Antibody Fv edits against a bacterial tautomerase family protein

The target is a bacterial protein of the tautomerase family, and the binder is an antibody Fv. All structures and binding effects described here are computed predictions, not measurements.

Target sequence: MPLVRIDLSSTRPPAMRRAIADGVHRALVDAIGIPAEDRFQIVTPHAPDELIFDPNHLDVAREDIVYVQITLVTGRRRELKLDLYRRIAANLTEVGVRAGDVFVTLTENALDGWSAGDGQAQLVDLQSVAGTENQQAT

Starting Fv: VH: EVQLQQSGTVLARPGASVKMSCEASGYTSPFRYMHWVKQRPGQGLEWIGAIDTENGRASYIQKFKGKAKLTAVTSTTSVYMELSSLTNEDSAVYYCTLSLGFWSMAYWGQGTLVTVSA VL: EIVLTQSPVTLSVTPGDSVSLSCRASRDVGASLHWFQQTSHESPRLLIKYSFLRHSGIPSRFSGSGSGTDFTLSINSVETEDFGMYFCQQSFLEPFTFGGGTKLEIK

Folding the sequences together gives this model.
């Protein structure tokens, strides 16, 4: 059940902004194994002077940043997370984003840190069922 | 320069199986998807499925589940498709095509012609 | 499955004409829509990726636009080598699907 926030410049065309969102989702499917229909994203264009970034920090050259914030259910192994970052960068490069402009952070929530509607903690209910088997691994 | 070389023409009888290959050269990307596409004479293109050549995970359109089987040899550039229980409806050209990031089918093989006849 | 409907089925033009080919998806596919050309006896050739990005080596007379459900491939000043079949393809959701094609033929 990932939630994704994408913050980027309004100077990027609408079709490109849509392609960026698609690329992040595909990377989650391929690296993390979420179902393809499990897609929750917020894409927000900003005036360029409202996206503040250091152009060289950690020896990465940046010109027009794309911030990608992902909240994910906890428990994925390190290698899957590293694969996720690589796939996001590769996918976004395919649509014209410089790899150095792809800035990803990952926040992990326990199952009781989610309410997907109706004021219910649906993932806690799945954990109760999964106490008998781990059927919602994706 | 990426090039895809497919195995040669197959003449097969109804009910048989065929296994065809696709080999990529000039390949440097760590994220590689090999797709297979069917084209019957005078008809359009039909996606069969794809395999992630890094982890061997394959996916198929429903009508080809149980009909087609995609395999890859880990750490190689070769992918195979096996078609089983052949009928004359399987007579077609089969293309392999490679994409980066599972998005755009940028590189195409020359096609493998399969002819099924009694 | 996501159905892609291409129109027109056939388009007859004279070299030098400018044309637009349409592809409509049965649901929102974002920008995950690609265009291919297939001339006689050859493999398909990628023209436009992600609705608007020309693939390397593709002449500038080819351009693409659209997002969501309605997509257009434009050819400015058709040349004789451009006659053939054009297919759209979506990669938004498995199973990936192709449109039925538009035949571009000489008038």
């Amino acid at each position: 059940m990932p939630l994704v926030r994408i913050d980027l410049s309004s100077t990027r065309p609408p079709a490109m902004r849509r392609a960026i969102a698609d690329g992040v989702h595909r990377a989650l499917v391929d690296a993390i194994g979420i179902p393809a229909e499990d897609r929750f994203q917020i894409v927000t264009p900003h005036a360029p002077d409202e996206l503040i970034f250091d152009p060289n920090h950690l020896d990465v050259a940046r010109e027009d940043i794309v911030y990608v914030q992902i909240t994910l259910v906890t428990g994925r192994r390190r290698e899957l997370k590293l694969d996720l970052y690589r796939r996001i960068a590769a996918n976004l490069t395919e649509v014209g984003v410089r790899a150095g402009d792809v800035f990803v952070t990952l926040t992990e929530n326990a199952l009781d840190g989610w309410s997907a509607g109706d004021g219910q903690a649906q993932l806690v209910d799945l954990q109760s069922v999964a106490g008998t088997e781990n059927q919602q691994a994706t | 320069e990426v090039q895809l070389q497919q195995s040669g023409t197959v003449l097969a009888r109804p009910g048989a199986s065929v296994k065809m290959s696709c080999e990529a050269s000039g390949y440097t990307s760590p994220f590689r998807y090999m797709h297979w596409v069917k084209q019957r004479p005078g008809q359009g293109l039909e996606w069969i499925g794809a395999i992630d050549t890094e982890n061997g995970r394959a996916s198929y359109i429903q009508k080809f589940k149980g009909k087609a089987k995609l395999t890859a040899v880990t750490s190689t550039t070769s992918v195979y498709m096996e078609l089983s229980s052949l009928t004359n409806e399987d007579s077609a050209v089969y293309y392999c095509t490679l994409s980066l990031g599972f998005w755009s089918m940028a590189y195409w093989g020359q096609g493998t012609l399969v002819t099924v006849s009694a | 499955e996501i159905v892609l409907t291409q129109s027109p089925v056939t388009l007859s033009v004279t070299p030098g004409d400018s044309v637009s080919l349409s592809c409509r998806a049965s649901r929102d596919v974002g920008a995950s829509l690609h265009w291919f050309q297939q001339t006689s006896h050859e493999s398909p050739r990628l023209l436009i990726k992600y609705s608007f990005l020309r693939h390397s080596g593709i002449p500038s007379r080819f351009s693409g636009s659209g997002s969501g459900t309605d997509f257009t491939l434009s050819i400015n000043s058709v040349e004789t080598e451009d006659f053939g079949m054009y297919f759209c393809q979506q990669s938004f959701l498995e199973p990936f699907t192709f449109g039925g094609g538009t035949k571009l033929e000489i008038k």

Numbering is sequential along each chain. The site lies mainly on two helical stretches of the target, Ala15 to Asp30 and Asp83 to Val95, with nearby loop residues. It mixes charged side chains, including Arg18, Asp22, Arg26, Arg87 and Glu94, with nonpolar ones such as Ala19 and Val95. The starting Fv is the current lead until a mutant improves on it.

(1) The heavy-chain L100N/light-chain A31M mutant is predicted to bind more weakly than the current lead. Heavy-chain Leu100 only grazes target Glu94, while light-chain Ala31 sits against target Arg18 and Ala19 and hydrogen-bonds to Asp22 through its backbone. Methionine may crowd that close fit, but the mutant cannot be placed reliably, so either edit could be responsible.

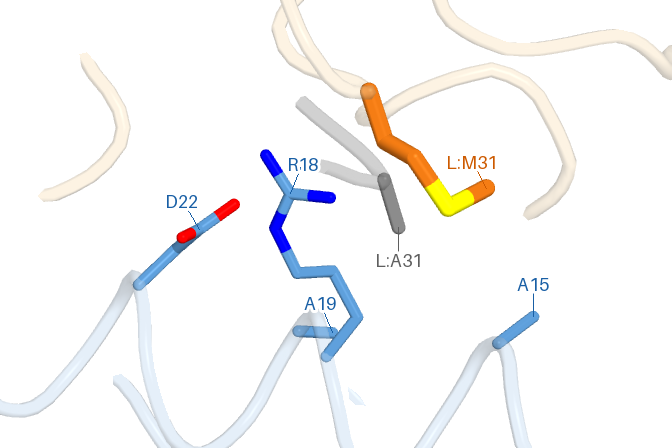
Light-chain A31M near target Ala15, Arg18, Ala19 and Asp22, with the old side chain gray, the new one orange and the target's residues blue. The close-ups each come from a single predicted structure, whose polar contacts are dashed; only those that persist from model to model count as bonds in the text.

(2) For light-chain S32Q/F52K, the prediction is worse binding than the current lead. Light-chain Ser32 hydrogen-bonds to target Asp22, and light-chain Phe52 covers target Ala15 and Met16. Glutamine may be too long to reproduce the serine's bond, though no dependable pose emerges to show this.

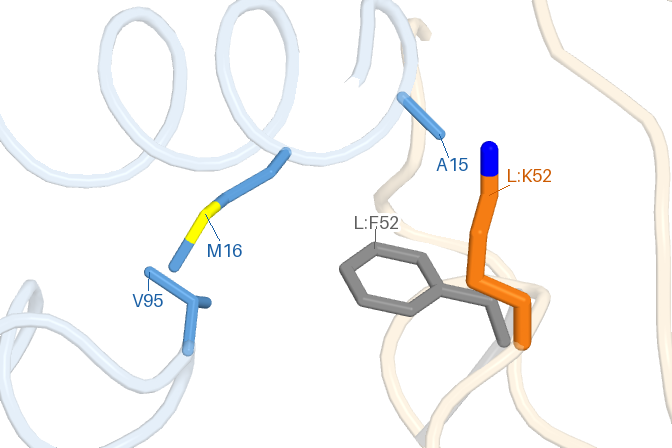
Light-chain F52K, laid onto the earlier design's pose, near target Ala15, Met16 and Val95.

(3) With light-chain G30L/F52Y present, the binder's hold is expected to loosen. Light-chain Gly30 lies at the edge of target Arg18 and Asp22, where leucine adds bulk, and tyrosine adds a hydroxyl to the ring facing Ala15 and Met16. The mutant's placement is uncertain, leaving the cause unresolved.

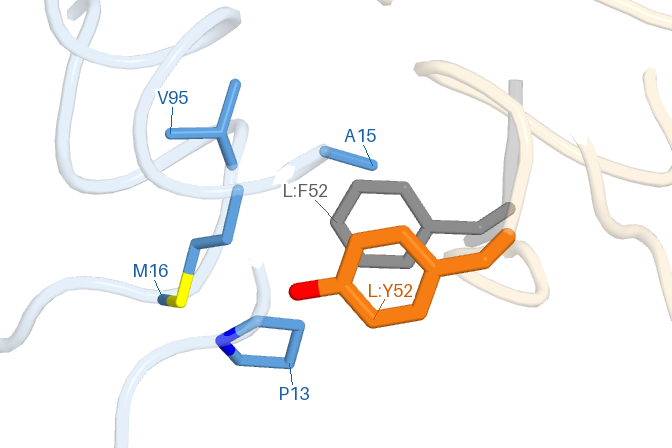
Light-chain F52Y near target Pro13, Ala15, Met16 and Val95.

(4) The modelled binding of light-chain F52E/F92M parallels that of the current lead, which stays. Light-chain Glu52 keeps the contact with target Ala15 but loses Met16. Light-chain Met92 brushes target Asp22 and Arg39, as phenylalanine does, but misses Arg26. Neither aromatic ring appears essential.

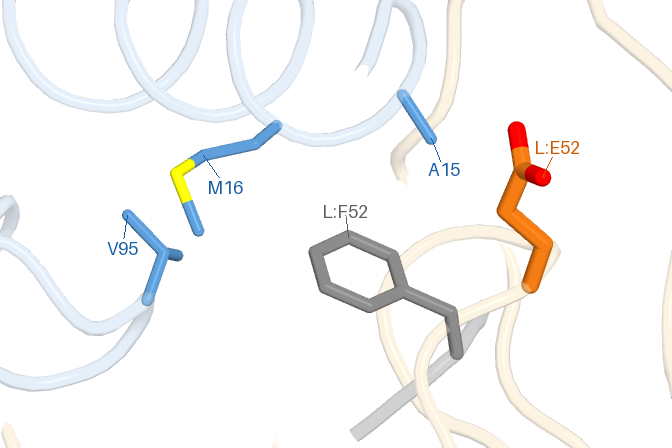
Light-chain F52E near target Ala15, Met16 and Val95.

(5) The binder with heavy-chain W103F/light-chain F52I is predicted to be comparable to the current lead and is not kept. Heavy-chain Trp103 spans target Asp22, Gly23, Arg26 and Asn91, whereas phenylalanine retains only Arg26. Light-chain Ile52 retains only target Ala15. Tryptophan's broader footprint therefore seems dispensable.

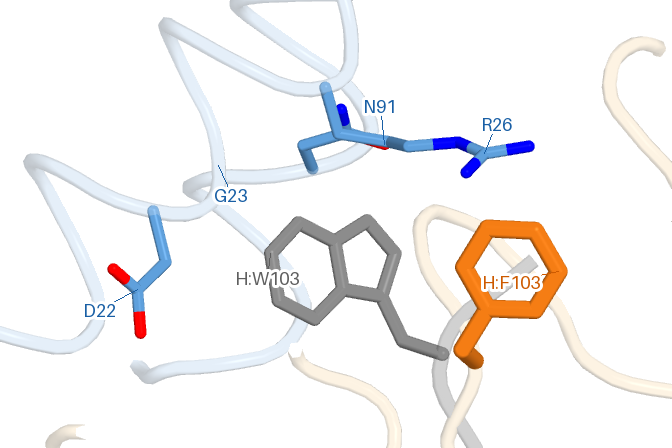
Heavy-chain W103F near target Asp22, Gly23, Arg26 and Asn91.

(6) The light-chain D28E/L53W mutant is predicted to show weaker binding than the current lead. Light-chain Asp28 forms a salt bridge with target Arg18, and light-chain Leu53 rests on target Val95. Both edits preserve the general chemistry but add size, which may spoil the fit; the mutant's pose is too doubtful to tell.

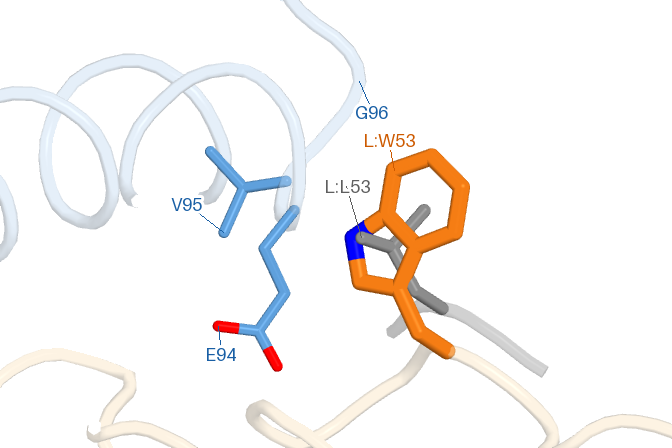
Light-chain L53W near target Glu94, Val95 and Gly96.

(7) For heavy-chain M34F/F102M, the prediction is better binding, and this mutant becomes the current lead. In CDR-H3, Phe102 lies against target Arg26, whereas Met102 reaches target Asp22, Gly23, Asn91 and Glu94 and makes a backbone hydrogen bond to Glu94. Heavy-chain Leu100 also settles against target Glu94. In exchange, heavy-chain Asp52 loses its salt bridge to target Arg87, and heavy-chain Tyr33 and Trp103 withdraw from target Asp30 and Asp22, respectively. Flexible methionine plausibly fits between the helices better than a rigid ring. Neither side chain at heavy-chain position 34 touches the target steadily, but that edit could contribute indirectly.

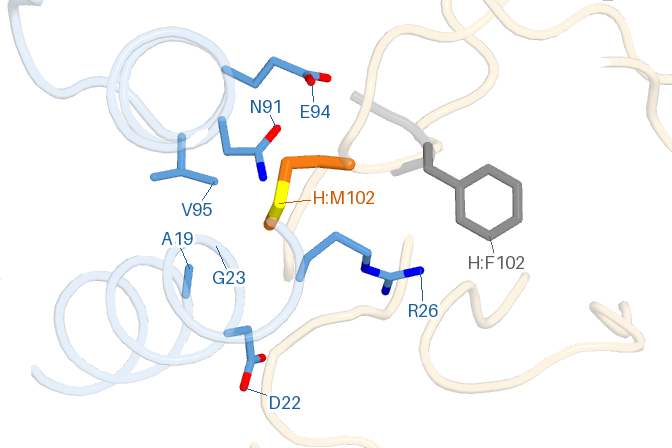
Heavy-chain F102M near target Ala19, Asp22, Gly23, Arg26, Asn91, Glu94 and Val95.

(8) With heavy-chain Y33V/L100M present, the binder's hold is expected to stay about the same, and the current lead stands. Heavy-chain Tyr33 now only skims target Asp30 and Arg87, so valine's lack of contact probably costs little. Heavy-chain Met100 lies against target Glu94 just as leucine does.

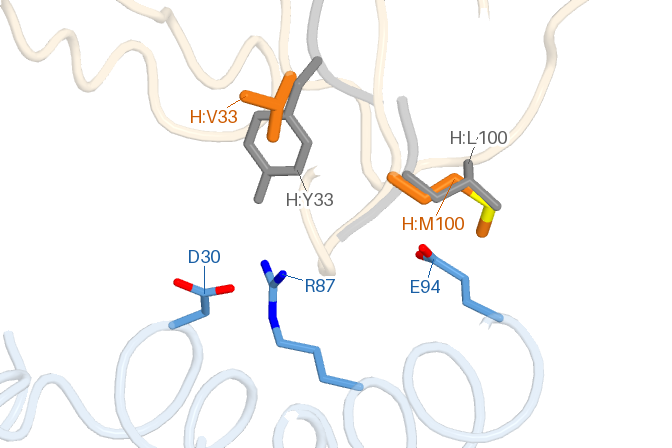
Heavy-chain L100M and Y33V near target Asp30, Arg87 and Glu94.

(9) The modelled binding of heavy-chain Y33R/light-chain S32Y falls far below that of the current lead. Both original residues touch the target lightly, heavy-chain Tyr33 at Asp30 and Arg87, and light-chain Ser32 at Asp22. The new arginine could repel target Arg87, and the new tyrosine could crowd Asp22, but without a credible pose these remain conjectures.

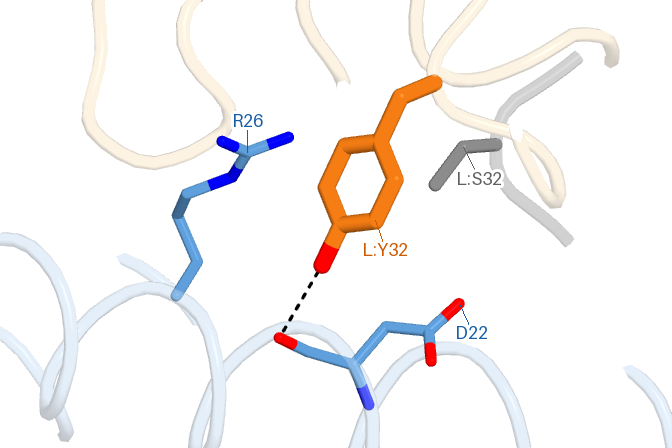
Light-chain S32Y near target Asp22 and Arg26.

(10) The binder with heavy-chain L100Y/W103Y is predicted to be stronger than the current lead and replaces it. Heavy-chain Tyr100 preserves leucine's contact with target Glu94. At heavy-chain position 103, tryptophan by now only grazes target Arg26, whereas tyrosine lies against it and hydrogen-bonds to Asp30. A ring tipped with a hydroxyl suits an arginine beside a carboxylate, which likely explains the gain, although the two edits are not separated.

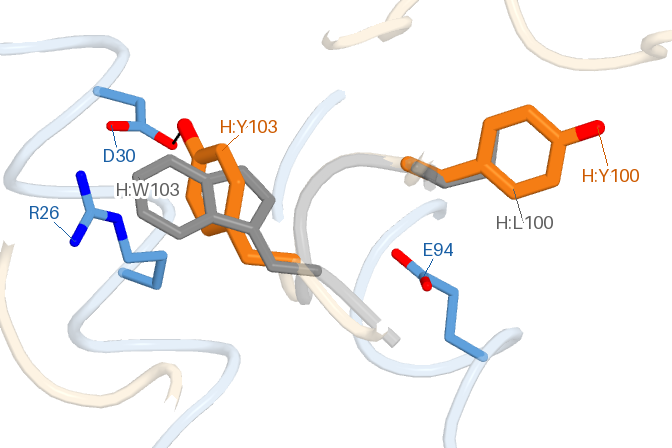
Heavy-chain W103Y and L100Y near target Arg26, Asp30 and Glu94.

(11) The light-chain F52Y/F96E mutant is expected to bind far more weakly than the current lead. Light-chain Tyr52 still covers target Ala15 and Met16, and light-chain Glu96 skims target Arg26 as phenylalanine does. Heavy-chain Tyr33 even gains a hydrogen bond to target Asp30, and light-chain Leu93 a contact with Ala36. These contacts do not explain the drop. Light-chain position 96 commonly lies where the two antibody chains meet, so losing its ring may unsettle the binding loops.

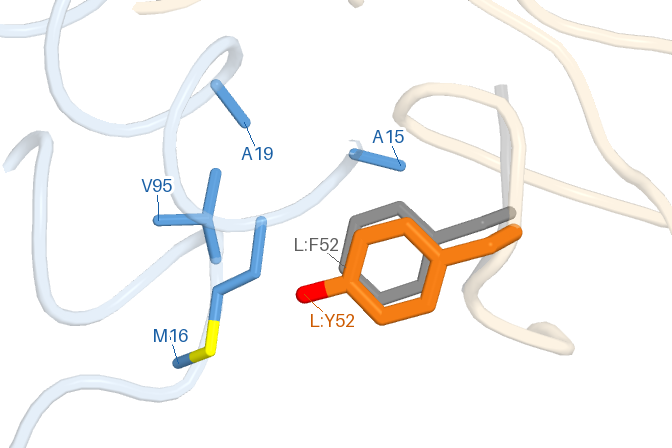
Light-chain F52Y near target Ala15, Met16, Ala19 and Val95.

(12) For heavy-chain F31W/D52Y, the prediction is binding equivalent to the current lead, and neither edit is retained. Heavy-chain Trp31 covers target Arg86, Arg87 and Ala90, as phenylalanine does. Heavy-chain Tyr52 turns aspartate's marginal contact with target Arg87 into a hydrogen bond, and heavy-chain Tyr33 bonds to Asp30. Heavy-chain Tyr100 loses its packing against target Glu94, perhaps offsetting these gains.

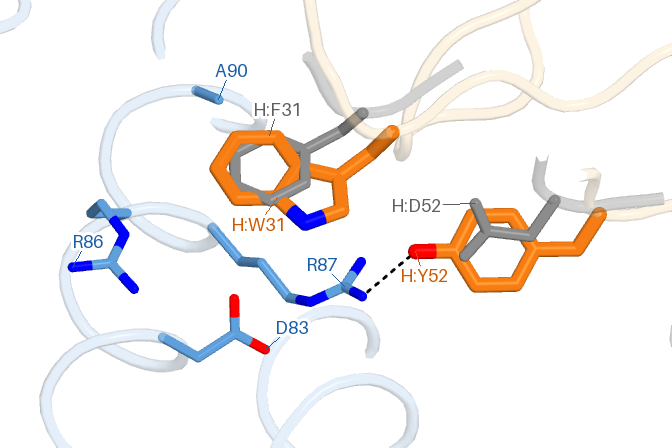
Heavy-chain F31W and D52Y near target Asp83, Arg86, Arg87 and Ala90.

(13) With heavy-chain Y103W/light-chain G30N present, the binder's hold is expected to loosen sharply. Restoring tryptophan gives up the hydrogen bond to target Asp30 and the close contact with Arg26. Unlike glycine, light-chain Asn30 presses against target Arg18 and Asp22, hydrogen-bonding to the Arg18 backbone and to Asp22. However, the pose shifts: light-chain Asp28 loses its salt bridge to target Arg18, and light-chain Tyr50 its packing against target Glu94. The new bonds apparently fail to repay these losses.

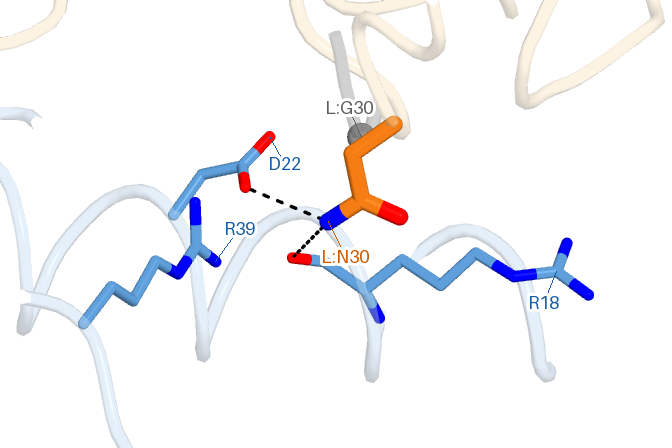
Light-chain G30N near target Arg18, Asp22 and Arg39.

(14) The modelled binding of heavy-chain D52N/light-chain Y50I outperforms that of the current lead, and both edits are carried forward. Light-chain Tyr50 hydrogen-bonds to target Glu94 and lies against it and Val95. Isoleucine instead pairs Val95 with Ala19, a plausible match for a branched nonpolar side chain. Heavy-chain Asn52 drops aspartate's faint contact with target Arg87, while nearby heavy-chain Glu54 gains a salt bridge to that arginine, perhaps helped by the removal of a neighboring negative charge. Heavy-chain Tyr100 no longer packs against target Glu94. Either edit may supply the gain.

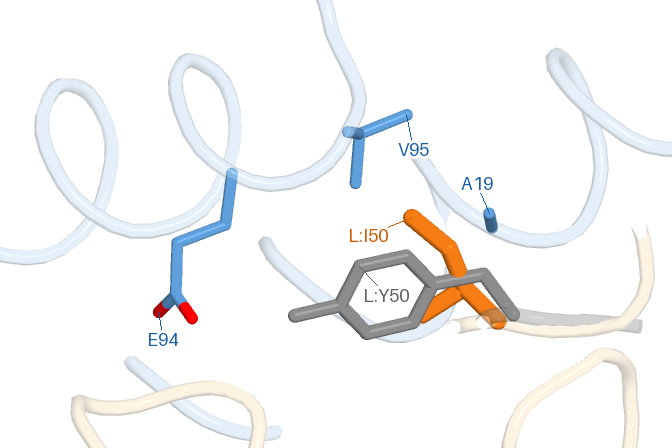
Light-chain Y50I near target Ala19, Glu94 and Val95.

(15) The binder with light-chain D28Y/F96Q is predicted to be weaker than the current lead. Light-chain Tyr28 replaces aspartate's salt bridge to target Arg18 with a glancing contact. Light-chain Gln96 loses phenylalanine's slight contact with target Arg26, and the salt bridge from light-chain Glu94 to Arg26 also disappears. The lost charge pairs are a likely cause.

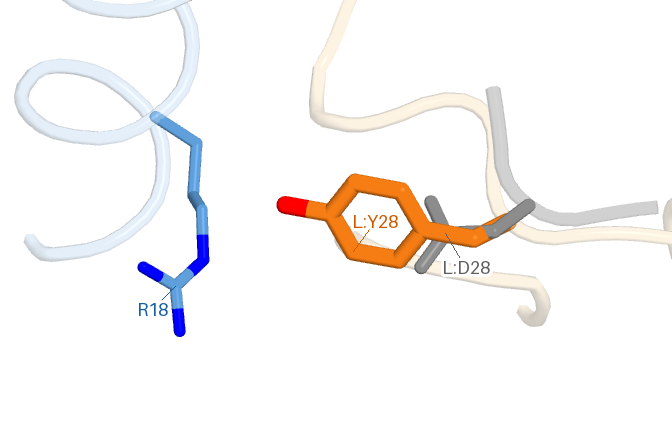
Light-chain D28Y near target Arg18.

(16) The light-chain G30D/F96M mutant is predicted to show far weaker binding than the current lead. Where glycine makes little contact, light-chain Asp30 forms salt bridges with target Arg18 and Arg39, but also presses its charge against target Asp22, to which light-chain Ser32 loses its backbone hydrogen bond. Light-chain Met96 no longer reaches target Arg26. Heavy-chain Tyr33 and Tyr100 regain contacts with target Asp30 and Glu94, respectively. Crowding and repulsion at Asp22, loss of the ring at light-chain position 96, or both may outweigh the additions.

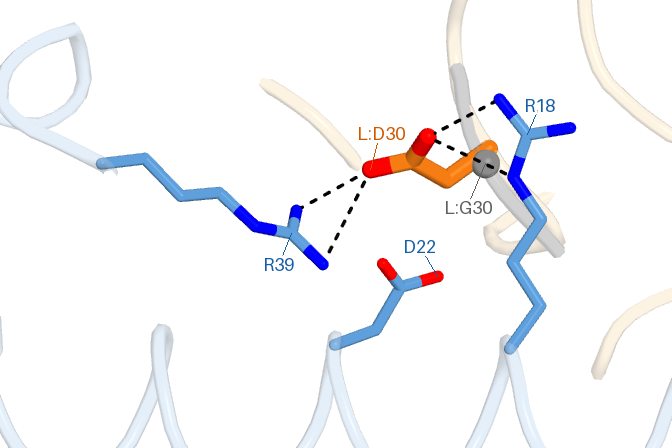
Light-chain G30D near target Arg18, Asp22 and Arg39.

The best design overall is mutant 14, carrying heavy-chain M34F/D52N/L100Y/F102M/W103Y and light-chain Y50I. Its interface is modelled with confidence, and it is predicted to bind far better than the starting Fv.

Final Fv: VH: EVQLQQSGTVLARPGASVKMSCEASGYTSPFRYFHWVKQRPGQGLEWIGAINTENGRASYIQKFKGKAKLTAVTSTTSVYMELSSLTNEDSAVYYCTLSYGMYSMAYWGQGTLVTVSA VL: EIVLTQSPVTLSVTPGDSVSLSCRASRDVGASLHWFQQTSHESPRLLIKISFLRHSGIPSRFSGSGSGTDFTLSINSVETEDFGMYFCQQSFLEPFTFGGGTKLEIK

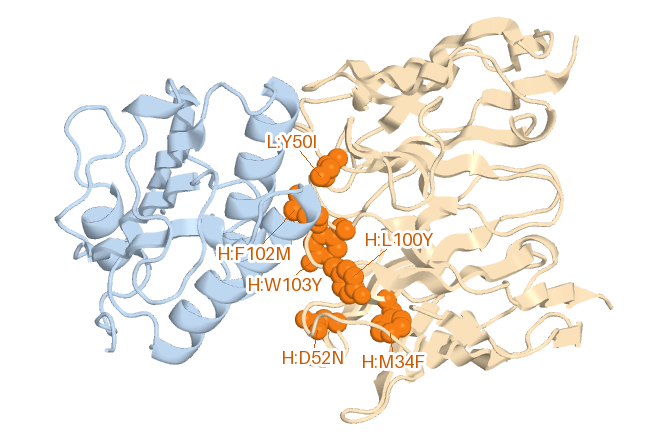
The whole final complex, with the target pale blue, the binder pale orange and the side chains that differ from the start as orange spheres.

The predictions favor a flexible nonpolar side chain at heavy-chain position 102, reaching target Gly23 and Asn91, with backbone bonds from positions 101 and 102 to target Glu94. They favor heavy-chain tyrosine at 103 for target Arg26 and Asp30, and an aromatic ring at heavy-chain 31 over Arg86, Arg87 and Ala90. Aliphatic residues at light-chain 50 and 53 suit the patch around target Ala19 and Val95. Around this core, light-chain Asp28, light-chain Glu94 and heavy-chain Glu54 pair with target Arg18, Arg26 and Arg87, respectively, and light-chain Arg27 pairs with target Glu37.

The predictions also favor keeping light-chain Gly30, Ala31 and Ser32 small beside target Arg18 and Asp22, and retaining light-chain Asp28 and Phe96. Every mutant that enlarges the former or replaces the latter is predicted to bind worse, although each carries a second edit. Light-chain position 52 appears more permissive, accepting glutamate or isoleucine, though tyrosine and lysine occur only in mutants predicted to be weaker. Above all, the predictions argue against adding bulk or negative charge beside target Asp22, even when it brings new hydrogen bonds or salt bridges.